Interviewer: The starting design is a 75-residue minibinder against a phage baseplate assembly protein from Gammaproteobacteria.

The target sequence is: MSSASGAAVEGESHLKQSIEDILLTPVGSRLMRREYGSALFSLLDQPDNEVTRLRLISAAVIALWKWEPRITPTQITFESVAQGARTMTISAQRSDSLSAITTDITI

The binder starts as: DDEFIDFLARQAAEILVKYYDEDEAREFLTDVFRKIFSDDDDDDDDDDDDFDDDMEEIVEELVDKAIEEIKKLKR

In silico complex, binder last:
Amino acid sequence: MSSASGAAVEGESHLKQSIEDILLTPVGSRLMRREYGSALFSLLDQPDNEVTRLRLISAAVIALWKWEPRITPTQITFESVAQGARTMTISAQRSDSLSAITTDITI
Amino acid sequence: DDEFIDFLARQAAEILVKYYDEDEAREFLTDVFRKIFSDDDDDDDDDDDDFDDDMEEIVEELVDKAIEEIKKLKR
């Protein structure tokens, strides 16, 4: 679903929605596109340490590399919240306009 | 693509320089990236040696770049 405002730059909103959809869709969960998505969910039960964070970053970048080639990530950071939940912030540069996009997801 | 590879290498180096020497980091990174790039065997408990040459080349490039970044950080 698009952003709540509806007044944002439509190309940027579509890219943010694509990034969120790719990262929040477990691989194998779509019947018609089983390869689509990310392996992030298979990593969520692992201990919260720096090895797991490297695996999470790698899974996110590879999913975006496969499914959203219009962006290049420039920064991925994590912030732990209560109960093992994490907020992942993705900053990326658009290949077509050189503008920056930043979005965050909770995993 | 070179920009994704550069980004991953830098992220890995900043984490690993704190904990590993270069030989340990190379072994760790090779294992992590091989598992991530070999996504067609993650539904099975068994791994086959079907890791193709193109993916192996990407893993080697990622590892080599990460080790170079670790060297820069330790200077």

How does it sit?

Designer: Binder helix 1 lays Phe4, Phe7, Leu8, Ala12 and Ile15 along a largely hydrophobic surface, formed by the target helix bearing Leu54, Val61 and Trp65 and the strand around Pro73. Helix 2 covers target Val51, Arg55, Ser58 and Ile62, while helix 3 rests its Ile58 on target Trp65. All structures and binding effects here are computed predictions, not measurements.

Interviewer: The first mutant is Glu3Leu/Leu8Asn, in helix 1. Glu3 hydrogen-bonds to target Thr72, and Leu8 lies against target Ser58 and Val61. Is it a stronger binder, a weaker one, or unchanged?

Designer: A weaker one, by prediction, so the start remains the current lead. Its pose is too uncertain to assign contacts. Losing the hydrogen bond or putting a polar amide against valine could each be responsible.

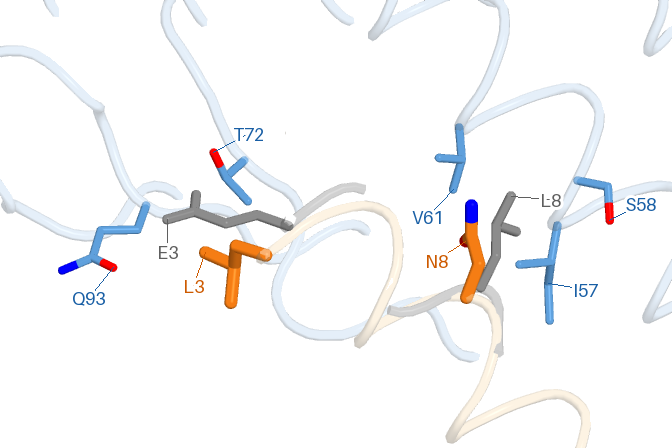
Glu3Leu/Leu8Asn laid onto the earlier pose near target Ser58, Val61 and Thr72, with old side chains gray, new ones orange and target residues blue. The close-ups each come from a single predicted structure, whose polar contacts are dashed; the description keeps to bonds found in a majority of the models.

Interviewer: Binder Phe4 touches target Val61, Trp65 and Pro73, and binder Ala12 touches target Leu54. Would Phe4Met/Ala12Val bind any differently from the current lead?

Designer: Essentially no differently, as modelled, and it is not kept. Both substitutions preserve hydrophobic character, which may explain the tolerance, but the mutant cannot be placed reliably.

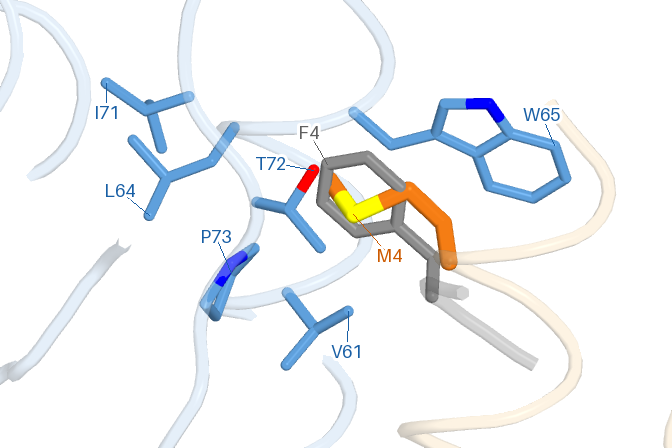
Phe4Met beside target Val61, Trp65 and Pro73.

Interviewer: Binder Phe7 lies across target Val61 and the strand from Pro73 to Ile76. Does Phe7His weaken or strengthen the grip?

Designer: It weakens the predicted grip, so Phe7 stays. No dependable pose emerges, but a smaller, more polar ring probably suits this greasy patch less well.

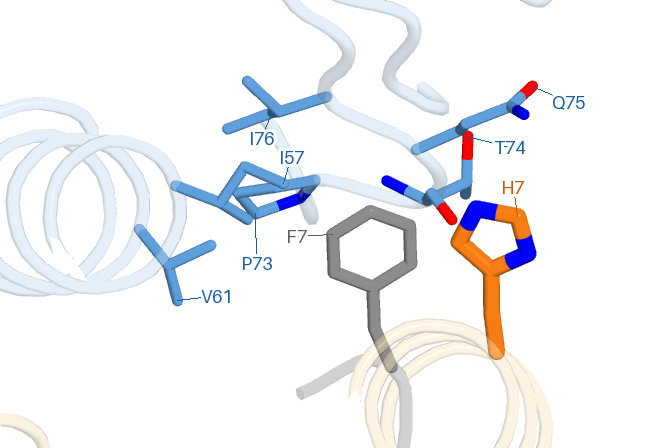
Phe7His beside target Val61 and Pro73 to Ile76.

Interviewer: In binder helix 3, neither Met55 nor Glu68 holds a lasting target contact. Is Met55Tyr/Glu68Ala predicted to bind more strongly?

Designer: Yes, it appears to, and it becomes the current lead. Tyr55 grazes target Lys66, while Ala68 stays off the interface. Elsewhere, binder Phe4 gains target Ile71 and binder Leu8 gains target Ile62. The helices may settle differently, though neither substitution can take the credit alone.

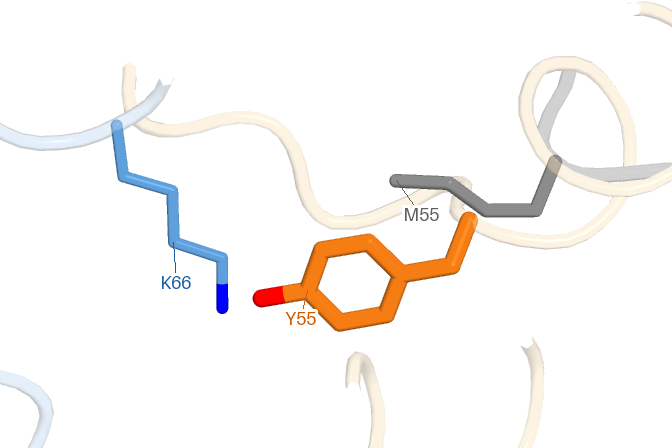
Met55Tyr near target Lys66.

Interviewer: Ile36, in binder helix 2, contacts target Ser58, Ala59 and Ile62. Will Ile36Ala let the binder engage more strongly?

Designer: Yes, more strongly in the prediction, and it is carried forward. Ala36 still meets target Ser58 and Ile62. Binder Asp31 gains a salt bridge to target Arg55 and binder Asp39 reaches target Glu35, although binder Tyr19 lets go of target Glu50. Alanine favors a helix more than beta-branched isoleucine does, which may help helix 2 seat itself.

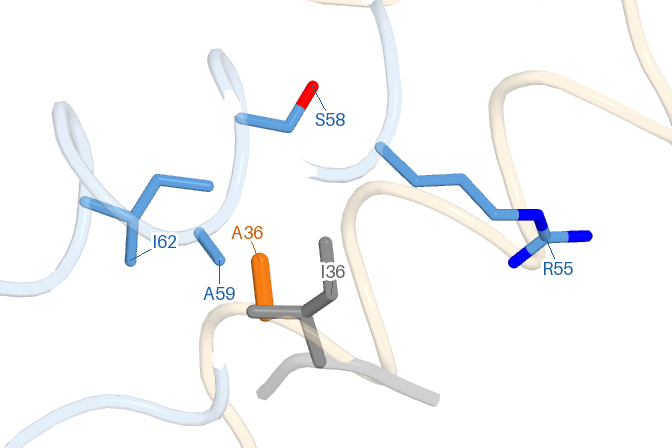
Ile36Ala beside target Arg55, Ser58, Ala59 and Ile62.

Interviewer: Phe28Pro/Ala36Leu replaces that alanine along with binder Phe28, which touches target Val51. Stronger, weaker or no change?

Designer: No computed change, so the current lead stands. Pro28 loses Val51, while Leu36 covers target Ser58, Ala59 and Ile62. At target Glu50, binder Tyr19 and Tyr20 move in as a salt bridge from binder Lys18 goes. Gains and losses may cancel, but position 36 apparently has room for more than alanine.

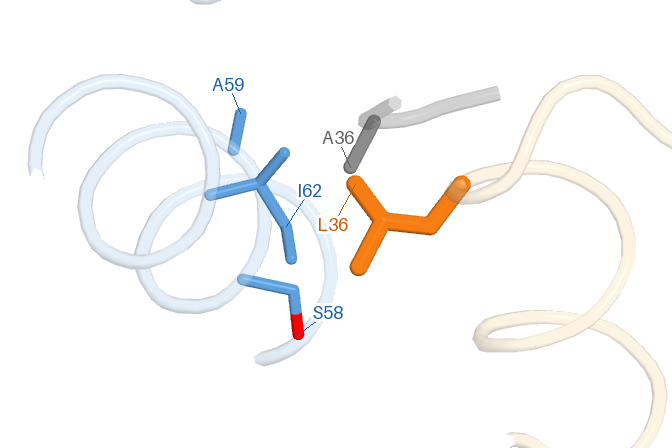
Ala36Leu beside target Ser58, Ala59 and Ile62.

Interviewer: Binder Phe28 is still on target Val51, then, and Asp41, in a binder loop, has no regular partner on the target. Would Phe28Ile/Asp41Thr bind any differently?

Designer: Yes, it is predicted to bind more strongly, and both substitutions join the current lead. Ile28 keeps Val51, and Thr41 brushes target Val27 and Arg34. Binder Tyr19 and Tyr20 again replace Lys18 at target Glu50, with Tyr20 hydrogen-bonding. A more compact hydrophobic residue might help, as might less charge in a very acidic loop, but the effects cannot be separated.

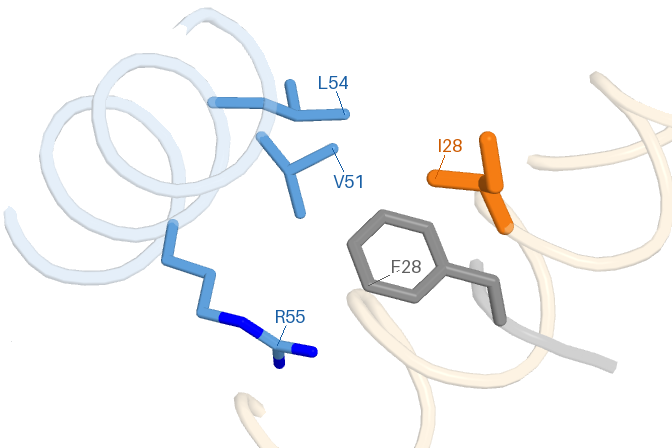
Phe28Ile beside target Val51, Leu54 and Arg55.

Interviewer: Binder Ile15 rests against target Glu50, Arg53 and Leu54. Does Ile15Glu loosen or tighten the grip?

Designer: Neither, the modelled grip is essentially unchanged, and Ile15 stays. Glu15 forms a salt bridge with target Arg53 and touches Ile57, while binder Gln11 hydrogen-bonds to the backbone of target Ile76. These gains plausibly just repay the lost hydrophobic packing.

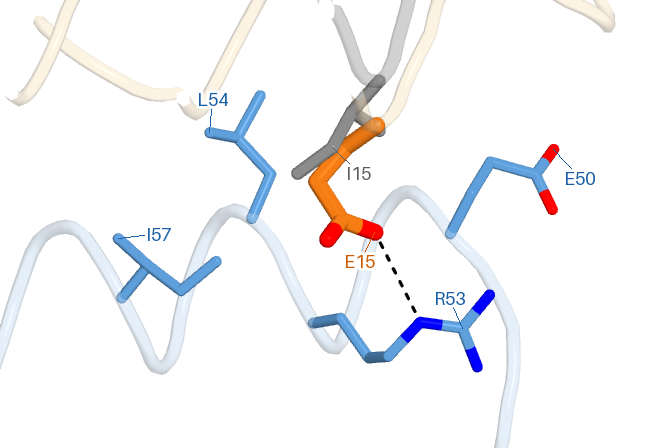
Ile15Glu among target Glu50, Arg53, Leu54 and Ile57.

Interviewer: Val32, in binder helix 2, sits on target Leu54 and Arg55. Is Val32Tyr predicted to bind more strongly?

Designer: No, it appears to bind far more weakly and is dropped. Tyr32 hydrogen-bonds to the backbone of target Arg55 and lies against Arg55 and Ser58, but leaves Leu54. Binder Ile28 also loses target Val51, and binder Tyr20 loses target Glu50. The large ring probably wedges the neighboring surfaces apart, at a cost the new hydrogen bond cannot cover.

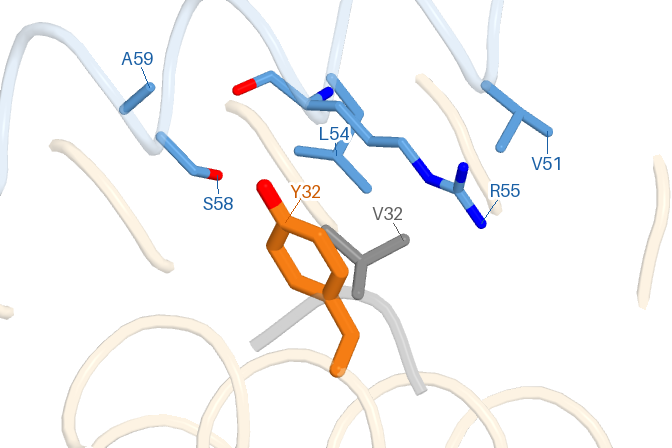
Val32Tyr beside target Val51, Leu54, Arg55 and Ser58.

Interviewer: Leu16, in binder helix 1, also touches target Leu54. Will Leu16Phe make the binder engage more strongly?

Designer: No, about as strongly by prediction, so Leu16 remains. Phe16 spreads over target Glu50, Val51 and Leu54, but binder Glu3 loses its hydrogen bond to target Thr72, and binder Phe33 leaves target Ser58. The extra bulk seems to redistribute contact without improving the fit.

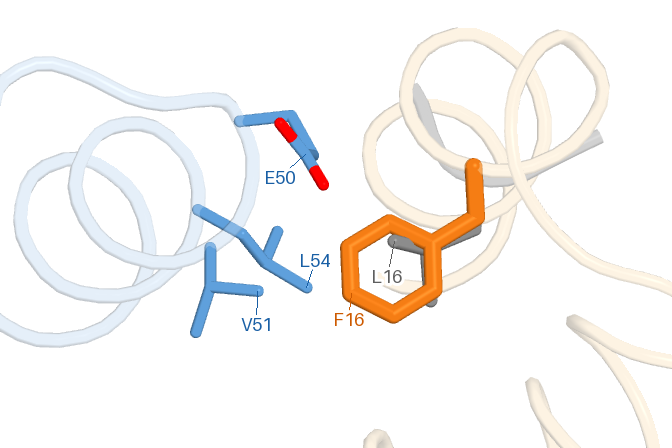
Leu16Phe beside target Glu50, Val51 and Leu54.

Interviewer: Ile5, early in binder helix 1, has no consistent target contact at this stage. Where does Ile5Pro fall: stronger, weaker or unchanged?

Designer: Weaker, as computed, and it is set aside. Pro5 skims target Val61, Trp65 and Pro73, and the hydrogen bond from binder Glu3 to target Thr72 disappears. Proline lacks a backbone amide hydrogen, so it may distort the turn that presents binder Phe4 and Phe7, outweighing some contacts gained by helix 2.

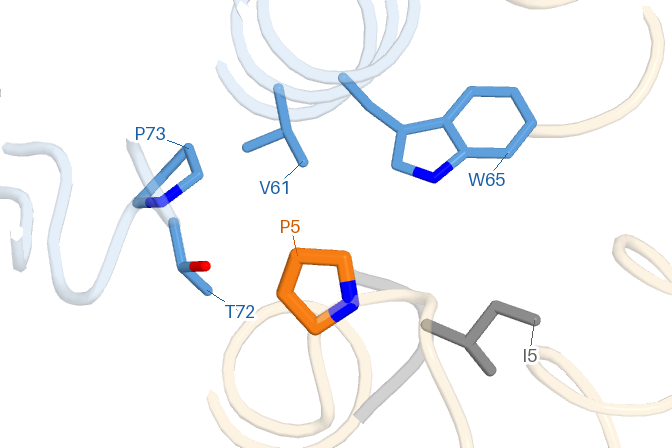
Ile5Pro near target Val61, Trp65, Thr72 and Pro73.

Interviewer: Binder Gln11 only just reaches target Ile57 and Ile76. Would Gln11Phe bind any differently from the current lead?

Designer: Yes, more weakly in the prediction, so Gln11 stays. Phe11 settles against target Ile57, which looks like a sensible hydrophobic pairing. The contacts do not explain the decline.

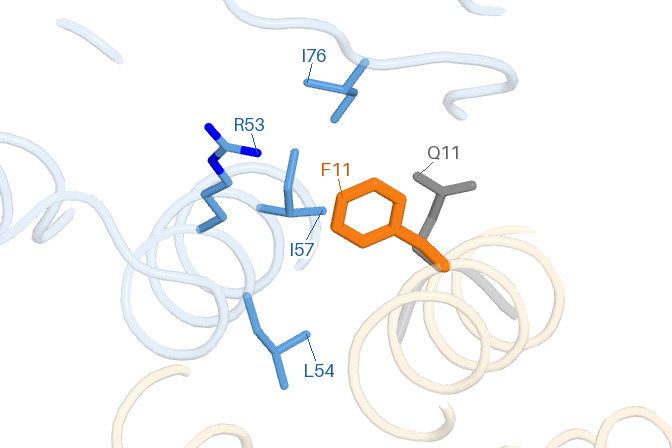
Gln11Phe near target Arg53, Leu54, Ile57 and Ile76.

Interviewer: Back at binder Ile5, which still has no firm hold on the target, does Ile5Val weaken or strengthen the grip?

Designer: Neither, the expected grip is about the same, and the current lead holds. Val5 makes no lasting contact either. That suggests proline's problem lies in the backbone more than in the loss of isoleucine's bulk.

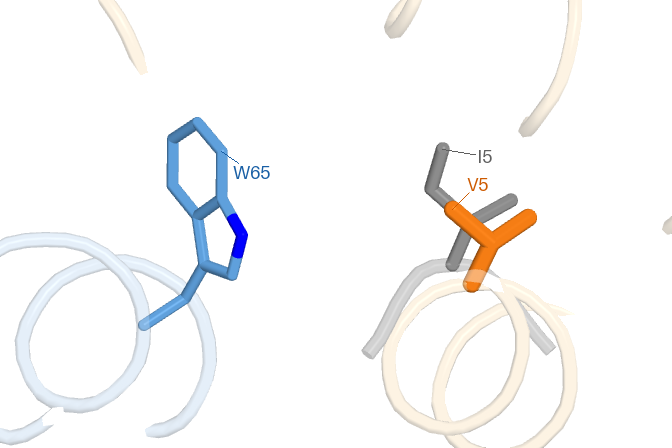
Ile5Val near target Trp65.

Interviewer: Asp1, at the binder's tip, has no stable target contact, and binder Gln11 brushes target Ile57 and Ile76. Is Asp1Pro/Gln11Glu predicted to bind more strongly?

Designer: No, it appears comparable and is not adopted. Pro1 grazes target Trp65, and Glu11 keeps glutamine's light contacts. Position 11 seems to accept a polar side chain of similar shape, at least in this pairing.

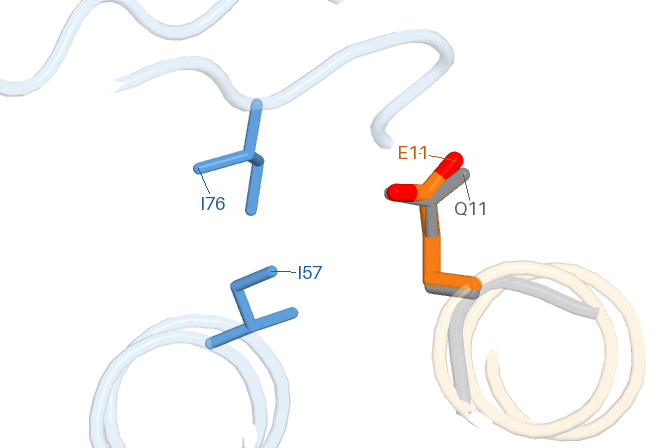
Gln11Glu near target Ile57 and Ile76.

Interviewer: That leaves binder Asp1 still without a partner. Will Asp1Ser alone let the binder engage more strongly?

Designer: Yes, more strongly as modelled, making it the current lead. Ser1 makes only glancing contact with target Trp65, as proline does, so the contacts offer little explanation. Serine may cap the start of helix 1 while trimming the binder's negative charge.

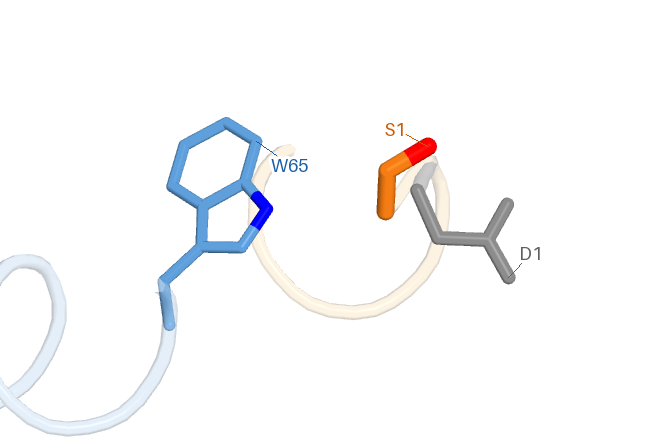
Asp1Ser near target Trp65.

Interviewer: Binder Phe7 still spans target Val61 and Pro73 to Ile76. Is Phe7Trp a stronger binder, a weaker one, or no different?

Designer: A weaker one, by prediction, so Phe7 is retained. Trp7 reaches target Ile57 and hydrogen-bonds to the backbone of Thr74, but gives up Pro73. Binder Phe4 gains target Val61 while losing Leu64, Ile71 and Thr72. The bigger ring probably nudges its neighbor out of place.

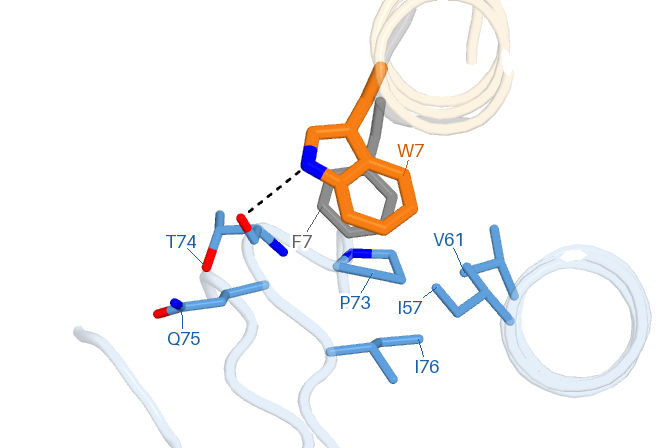
Phe7Trp beside target Ile57, Val61 and Pro73 to Ile76.

Interviewer: In the current lead, Phe4 nestles among target Leu64, Trp65 and Ile71 to Pro73, and binder Ile15 meets target Glu50, Arg53 and Leu54. Would Phe4Met/Ile15Met bind any differently?

Designer: Yes, it is computed to bind more weakly and is not kept. Met4 holds only target Trp65 and Pro73, while Met15 trades target Glu50 for Ile57. Binder Tyr20 loses target Glu50, and binder Ile58 loses target Trp65. Flexible methionines may fill these sites less snugly, but Phe4Met is tolerated alongside Ala12Val in the starting design, so it cannot be blamed alone.

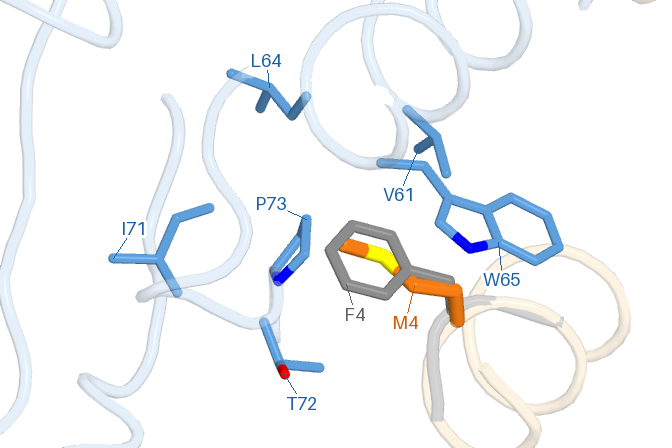
Phe4Met beside target Leu64, Trp65 and Ile71 to Pro73.

Interviewer: Which design comes out best overall?

Designer: The one carrying Asp1Ser/Phe28Ile/Ile36Ala/Asp41Thr/Met55Tyr/Glu68Ala. It is predicted to bind far better than the start, with a confidently modelled interface.

Its sequence is: SDEFIDFLARQAAEILVKYYDEDEAREILTDVFRKAFSDDTDDDDDDDDDFDDDYEEIVEELVDKAIAEIKKLKR

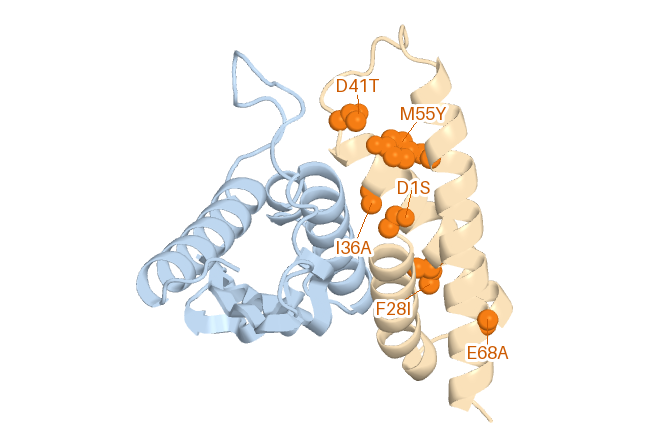
The whole final complex, with the target pale blue, the binder pale orange and side chains that differ from the start as orange spheres.

Interviewer: What does this target want from a binder?

Designer: The predictions favor a closely fitted hydrophobic face. On binder helix 1, Phe4 and Phe7 cover the target's Val61, Trp65 and neighboring strand, Leu8 meets target Val61, and binder Ala12, Ile15 and Leu16 surround target Leu54. On helix 2, they favor compact Ile28 and Val32 against target Val51 and Leu54, and alanine over isoleucine at 36. Binder Phe37 and Ile58 add cover for target Trp65.

Polar partners line the edges: binder Tyr20 hydrogen-bonds to target Glu50, and binder Asp31 and Asp40 form salt bridges with target Arg55 and Lys66, respectively. Peripheral positions are worth varying, since several favored mutants shed an acidic residue there.

The predictions disfavor histidine or tryptophan at binder position 7, proline at 5, phenylalanine at 11 and, above all, tyrosine at 32. They favor preserving the existing packing over adding a hydrogen bond that disturbs it.